User: The target is an oxidized purine nucleoside triphosphate hydrolase from Calidithermus: MIVCSDVLLFDRPNGRLGMGRKKRGVEVGKIQGYGGKLAPGETLAQCALRELLEEAGVRAKEQNLWYVAHLTFEFPHKPEWSQVVHVFRLEHWEGEPQETEEMAPVWCDLRALPYQEMWDDARYWMPRVLEGRKVRMRFVYGEDNQTVARAEHEEWPS

The starting design is a 66-residue minibinder: MIEKLKKLAKKIKDPKNRKKVEKAIEEYGPAFVSVQEQFDEDSEEFYIIILEDIMAMVGIPKEELQ

Backbone model:
Amino acid sequence: MIVCSDVLLFDRPNGRLGMGRKKRGVEVGKIQGYGGKLAPGETLAQCALRELLEEAGVRAKEQNLWYVAHLTFEFPHKPEWSQVVHVFRLEHWEGEPQETEEMAPVWCDLRALPYQEMWDDARYWMPRVLEGRKVRMRFVYGEDNQTVARAEHEEWPS
Amino acid sequence: MIEKLKKLAKKIKDPKNRKKVEKAIEEYGPAFVSVQEQFDEDSEEFYIIILEDIMAMVGIPKEELQ
Repeated sequence: MIVCSDVLLFDRPNGRLGMGRKKRGVEVGKIQGYGGKLAPGETLAQCALRELLEEAGVRAKEQNLWYVAHLTFEFPHKPEWSQVVHVFRLEHWEGEPQETEEMAPVWCDLRALPYQEMWDDARYWMPRVLEGRKVRMRFVYGEDNQTVARAEHEEWPS
Repeated sequence: MIEKLKKLAKKIKDPKNRKKVEKAIEEYGPAFVSVQEQFDEDSEEFYIIILEDIMAMVGIPKEELQ
């Protein structure tokens, strides 16, 4: 199973969530956070910031990352897609998100996220993150690899 | 972190799977330091979550933990 980092940009003064529209790959056209696979020798925080720089040209400090979600995605009909995603939020960064070969920046209204343009799992976990909660969930995708068949909450350590 | 993960990995019954996971802890365990720092890290459940992630990376199902 692949392990990935993901980061969401919280522009609270303007009521906006910074994400990107995927320009390439199987996810083309989806709006999602900036992120990717953990590389050898890096931490999950370093992975998140490296991917943010590569995909959007934005720099940030590890001390400004806040952990918000541990998400497990199972694809029984495409097992090679199965992954664990560690999601961080940033409220402070340097620069403006820029379009790259991989991503086109999208600013979304924090009160009305475009769930129909995102992966189907997002409607289950994003609302809790927006409320300031840490989320642990497991998703099992259906035969089409596009629709969540089962969503389960998992316990956090106390 | 590494020592605690290895201690928990001893609960894996299959010796080949246990050795594979112990090697993976050495290689990937340091990657989870930034996650550990975001939690109250004295909880065994936190280390189990990290261990399950590492086990998944090397293709060993979490049910191998008793």

Where do they meet?

Expert: The binder's second helix lies against target Leu44, Ala45, Tyr67 and His86. A loop leads into its third helix, which covers target His70, Arg136 and Pro157. All structures and binding outcomes here are computational predictions, not experimental measurements.

User: What does P30S/I49L do?

Expert: Binder Pro30, in the second helix, grazes target Thr43, while Ile49, in the third, rests on target His70, Arg136 and Pro157. The variant is predicted to bind better and becomes the current lead. Ser30 remains peripheral, and Leu49 trades His70 for Trp156. Leucine may fit better, or removing proline may steady the helix; the pairing leaves this open.

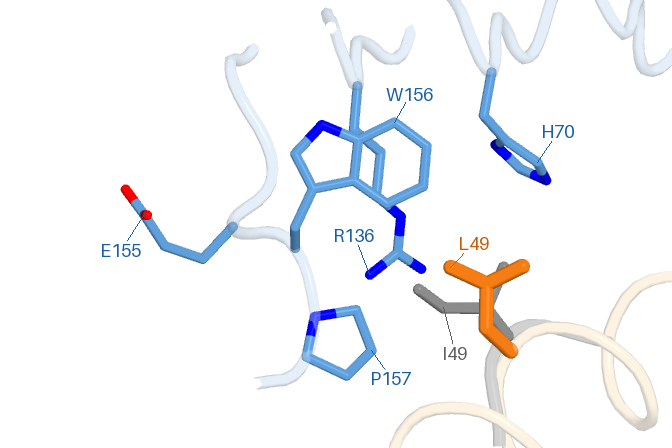
I49L near target His70, Arg136, Trp156 and Pro157, with the old side chain gray, the new orange and target residues blue. Throughout, dashed lines are the polar contacts of just the one model drawn; the description keeps to bonds found in a majority of the models.

User: And A31Y/Q38Y on that lead?

Expert: In the second helix, Ala31 touches target Leu38 and Thr43 and shares a backbone hydrogen bond with Leu44. Binder Gln38 hydrogen-bonds to the backbone of target Leu65 and Tyr67. Computed binding goes down sharply, with no reliable pose. Tyrosine may crowd alanine's close approach or disrupt glutamine's bonds.

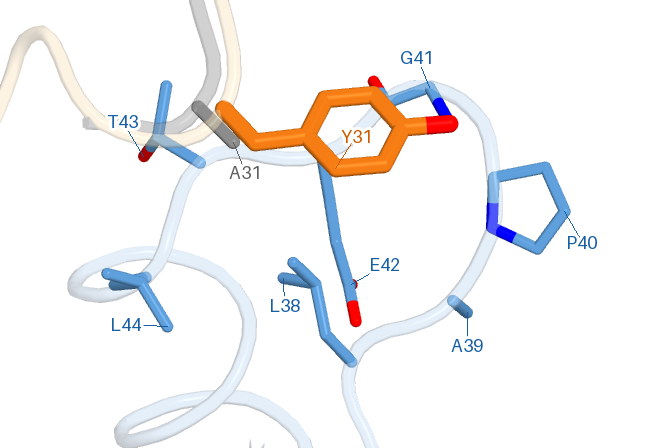
A31Y beside target Leu38, Thr43 and Leu44.

User: How about E45F?

Expert: Binder Glu45, in the third helix, leans on target Pro157. The change is predicted to be deleterious. Phe45 still touches that proline, but binder Ala31 and Ser34 lose contact with target Thr43. The ring apparently offers no advantage over the acid.

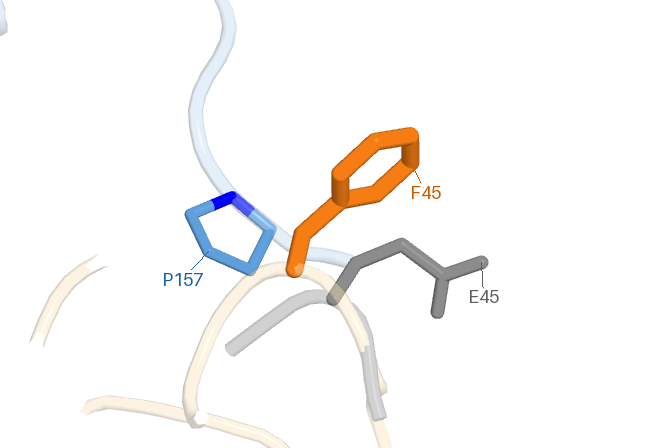
E45F next to target Pro157.

User: What happens with D53Y/K62L?

Expert: Asp53, in the third helix, hydrogen-bonds to target His70 and His86, and binder loop residue Lys62 sits near the like-charged target Arg138. This is a far poorer predicted binder, without a dependable pose. Losing the histidine bonds plausibly outweighs any relief from repulsion.

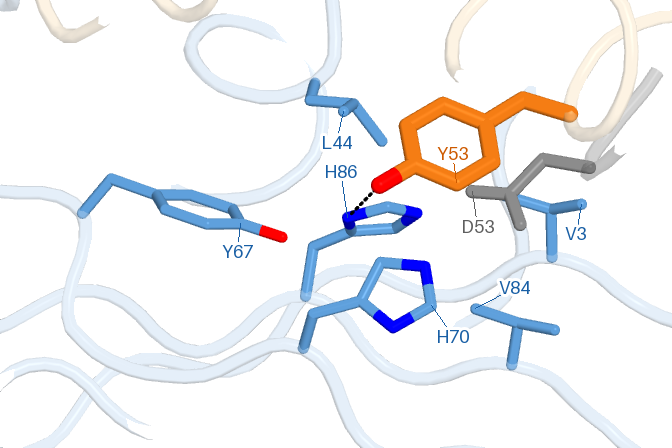
D53Y among target His70, Val84 and His86.

User: And F39E/L49R?

Expert: Binder Phe39, in the connecting loop, nestles against target Tyr67, Lys134 and Trp156; Leu49 meets target Arg136, Trp156 and Pro157. The modelled interface deteriorates severely, leaving the placement uncertain. Both changes put charge into hydrophobic packing, and Arg49 might also repel Arg136.

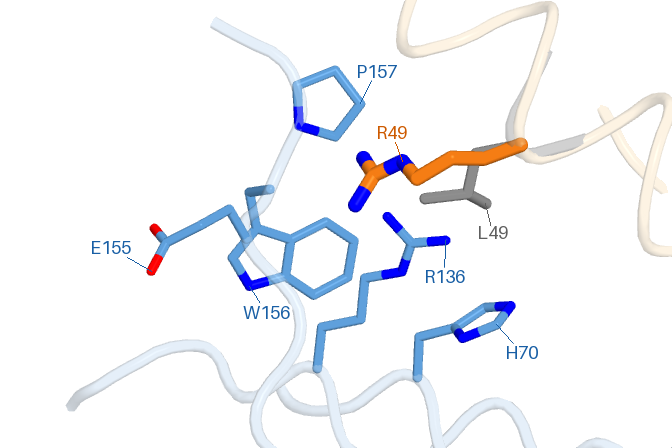
L49R overlaid on the earlier design's pose, near target His70, Arg136 and Trp156.

User: What of F32E/D53W?

Expert: Phe32, in the second helix, contacts target Leu44 and His86, while Asp53 bonds to the target histidines. The variant is predicted to bind much worse and finds no convincing pose. An acid against leucine or a bulky ring replacing aspartate could each be responsible.

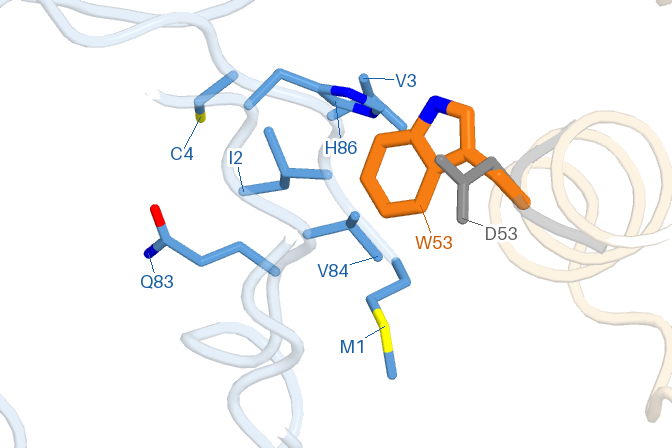
D53W superimposed on the earlier design's pose, near target Val3, Val84 and His86.

User: What about F32W?

Expert: Binder Phe32 still lies on target Leu44 and His86. Computed binding goes up, making this the current lead. Trp32 keeps Leu44, leaves His86 and reaches target Val3 and Leu38. The larger ring probably covers more of this hydrophobic patch.

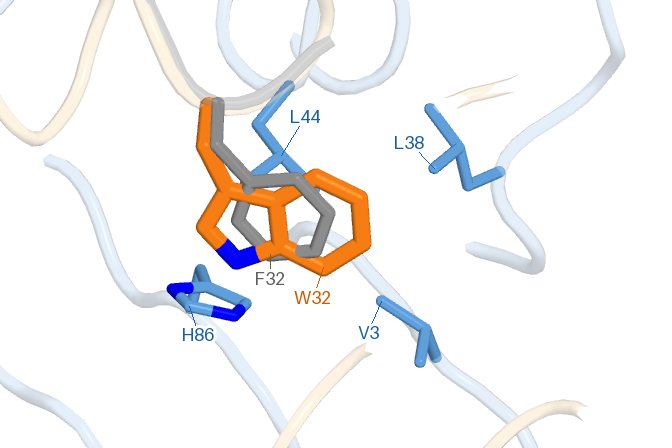
F32W with target Val3, Leu38, Leu44 and His86.

User: How does D42E/E45D fare?

Expert: Binder Asp42, in the loop, has no lasting target contact, and Glu45 touches target Pro157. The pair is predicted to be beneficial and is carried forward. Glu42 stays unengaged and Asp45 keeps Pro157, while binder Phe39 gains Pro157 and Val35 gains target Phe88. The shorter acid may help the loop settle, but the contacts give no clear explanation.

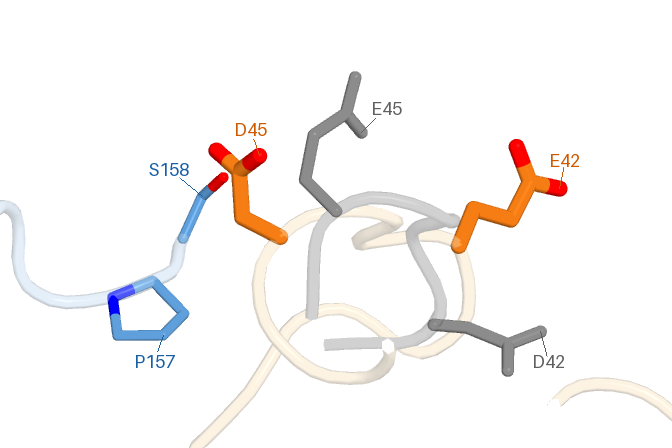
D42E/E45D with target Pro157 and Ser158.

User: And A31V/S34K?

Expert: Binder Ala31 sits against target Leu38 and Thr43. Ser34, a turn along the helix, touches target Thr43 and hydrogen-bonds to the Ala45 backbone. Computed binding goes down steeply. Val31 keeps the backbone bond to target Leu44, but Lys34 bonds to the target Glu62 backbone instead of Ala45. Larger side chains may disturb this close fit.

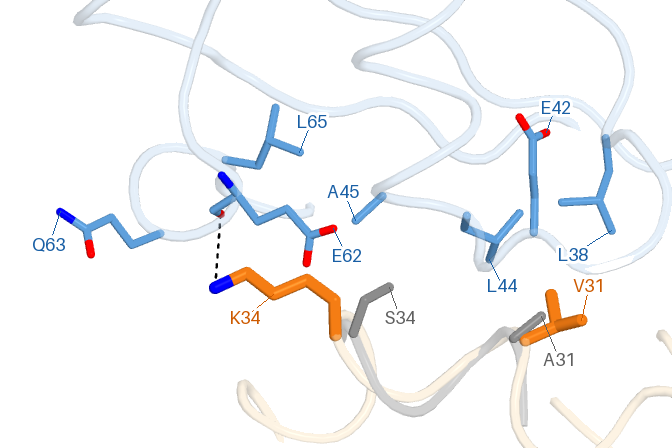
A31V/S34K around target Leu38, Leu44, Ala45 and Glu62.

User: What does W32F/F46L do?

Expert: In the current lead, Trp32 rests on target Leu44, and Phe46, in the third helix, only brushes target Pro157. The variant is a poorer predicted binder. Phe32 touches Leu44 and His86 and Leu46 meets Pro157, but binder Phe39 loses target Tyr67. Giving up tryptophan probably contributes, given the earlier single change.

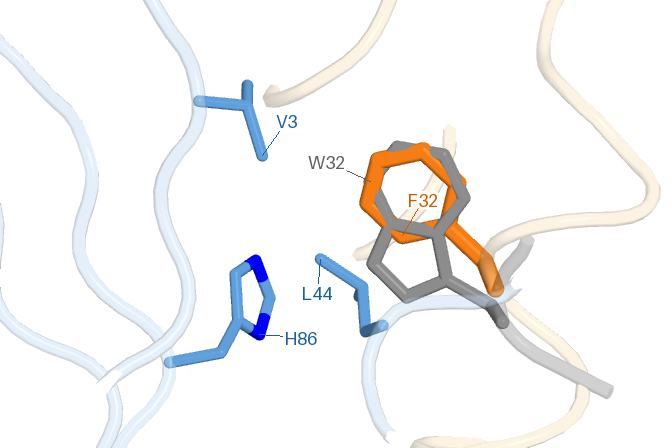
W32F beside target Val3, Leu44 and His86.

User: How about S34D/D40Q?

Expert: Binder Ser34 bonds to the target Ala45 backbone, and loop residue Asp40 shares a backbone hydrogen bond with target Ser158. The modelled interface deteriorates. Asp34 adds bonds to target Thr43 and the Leu44 backbone but approaches the negative target Glu62, while Gln40 loses Ser158. Repulsion or the released loop could outweigh the new bonds.

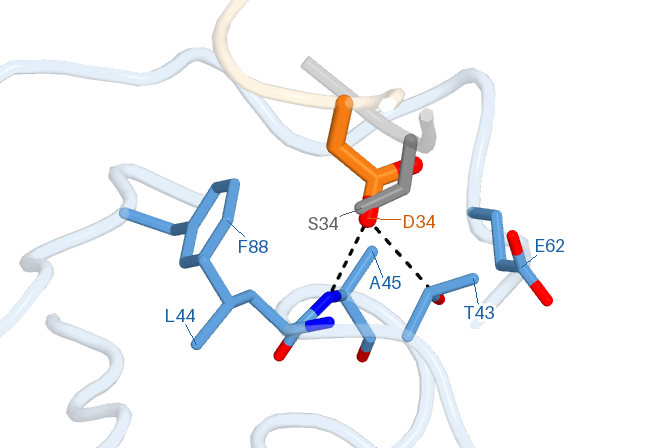
S34D among target Thr43, Leu44, Ala45 and Glu62.

User: And W32F/L49E?

Expert: Binder Trp32 contacts target Leu44, and Leu49 lies across target His70, Arg136 and Pro157. The pair is predicted to be strongly deleterious, with no trustworthy pose. Earlier designs dock with Phe32, so Glu49 is the likelier cause. Even beside an arginine, this position seems to need nonpolar packing.

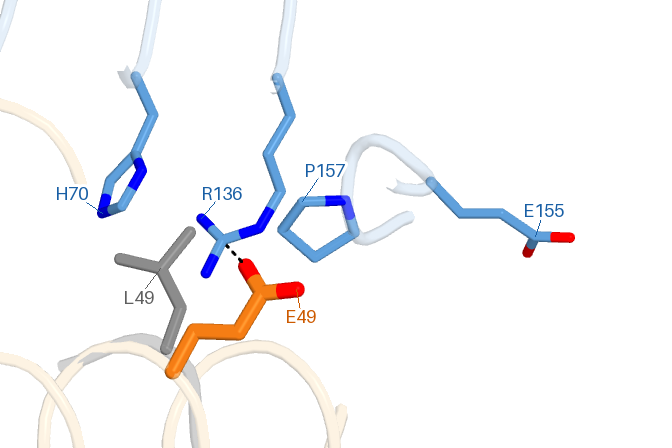
L49E near target His70, Arg136 and Pro157.

User: What happens with Q36L/F46W?

Expert: Binder Gln36, in the second helix, makes no persistent target contact, and Phe46 skims target Pro157. The modelled interface improves, and this becomes the current lead. Leu36 remains unengaged, whereas Trp46 spans target Tyr67, Trp156 and Pro157. That broader aromatic packing is the likely reason, though Leu36 could help indirectly.

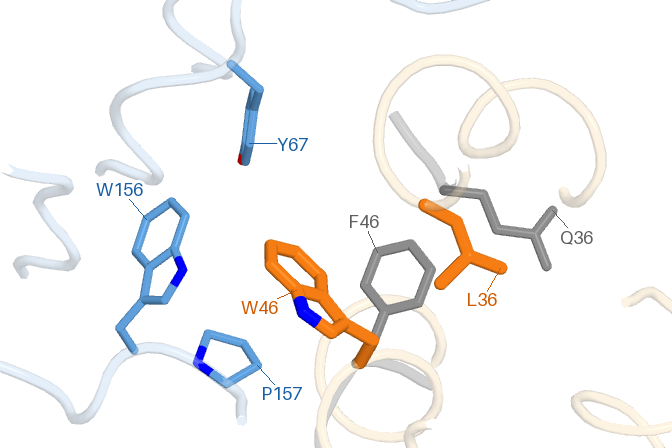
Q36L/F46W with target Tyr67, Trp156 and Pro157.

User: What about D53S?

Expert: Binder Asp53 hydrogen-bonds to target His70 and His86. The variant is predicted to bind far worse. Ser53 hardly reaches either histidine, and both bonds vanish. Since this change comes alone and adds no bulk, it suggests that the carboxylate's reach and bonding matter.

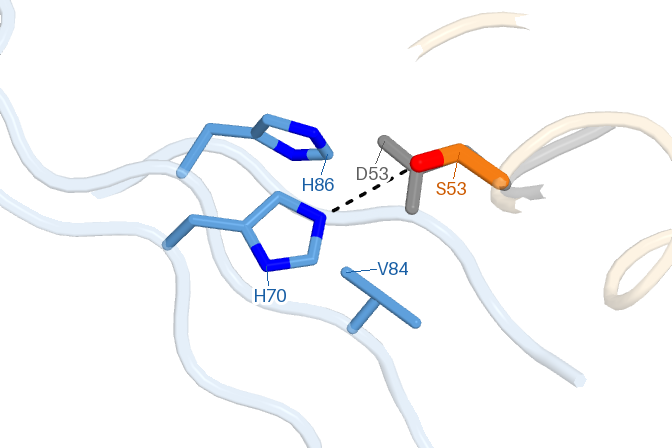
D53S facing target His70, Val84 and His86.

User: And W32I/D53L?

Expert: Binder Trp32 now covers target Val3, Leu44 and His86, with Asp53 bridging the target histidines. Computed binding goes down drastically, and no pose is well supported. Isoleucine offers less surface than tryptophan, and leucine, though roughly aspartate's shape, has no side-chain hydrogen bonds to offer.

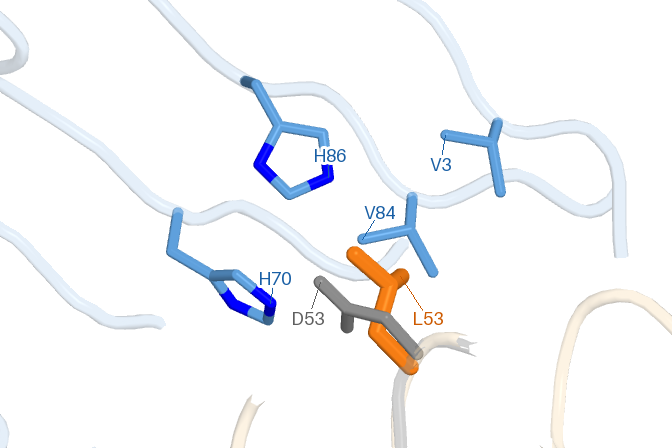
D53L overlaid on the earlier design's pose, near target His70, Val84 and His86.

User: How does S43Y/D45E fare?

Expert: Binder Ser43, in the loop, hydrogen-bonds to the backbone of target Ser158. Asp45 also bonds to Ser158 and touches Pro157. This is a much poorer predicted binder. Tyr43 and Glu45 still touch Ser158 and Pro157 respectively, but both bonds are gone. Short polar side chains seem better placed to hold the target's C-terminus.

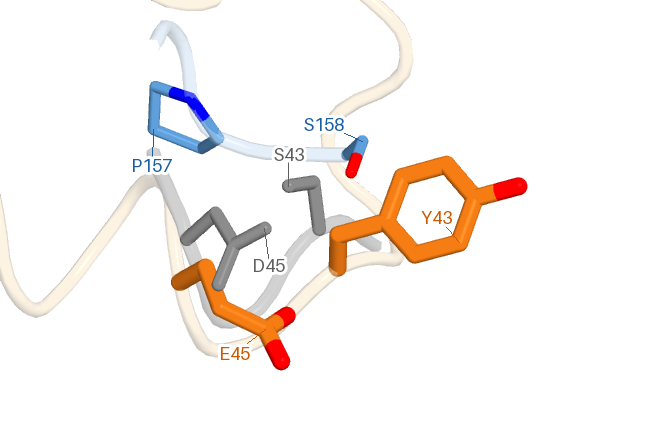
S43Y/D45E beside target Pro157 and Ser158.

User: What of W32S/L49F?

Expert: Binder Trp32 lies on target Val3, Leu44 and His86, and Leu49 on target His70, Arg136 and Pro157. The variant is predicted to bind much worse, with its placement unresolved. Serine would leave the hydrophobic patch uncovered and phenylalanine may be too bulky, but their effects cannot be separated.

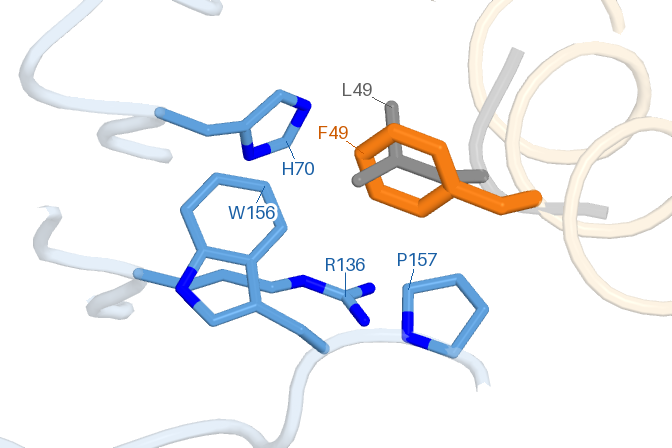
L49F among target His70, Arg136, Trp156 and Pro157.

User: Which design is best overall?

Expert: The one carrying P30S/F32W/Q36L/D42E/E45D/F46W/I49L. It is predicted to bind far better than the start, with a confidently modelled interface. Its sequence is: MIEKLKKLAKKIKDPKNRKKVEKAIEEYGSAWVSVLEQFDEESEDWYILILEDIMAMVGIPKEELQ

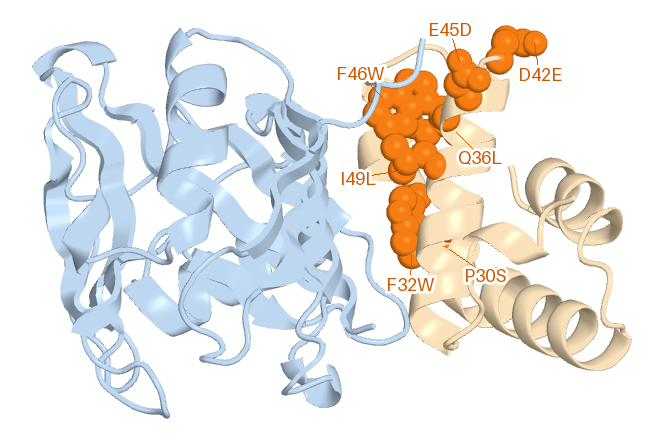
The final complex, with the target pale blue, the binder pale orange and side chains that differ from the start as orange spheres.

User: So what does this target want from a binder?

Expert: The predictions favor large aromatics on two patches: binder Trp32 over target Val3, Leu44 and His86, and binder Trp46 with Phe39 around target Tyr67 and Trp156. Between the patches, they favor binder Asp53 bonding to target His70 and His86, with an aliphatic residue such as Leu49 against target Arg136 and Pro157.

At the edges, they favor small binder residues, Ala31 and Ser34, along the backbone of target Leu44 and Ala45, and binder Gln38 bonding to the backbone of target Leu65 and Tyr67. Short, polar Ser43 and Asp45 suit the target's terminal Ser158.

They disfavor replacing binder Asp53, putting charge at binder positions 32, 39 or 49, and adding bulk at 31, 34, 43 or 45. The evidence is firmest for Trp32, Asp53 and avoiding phenylalanine at 45, where single changes isolate the effect; the rest is inferred from paired changes.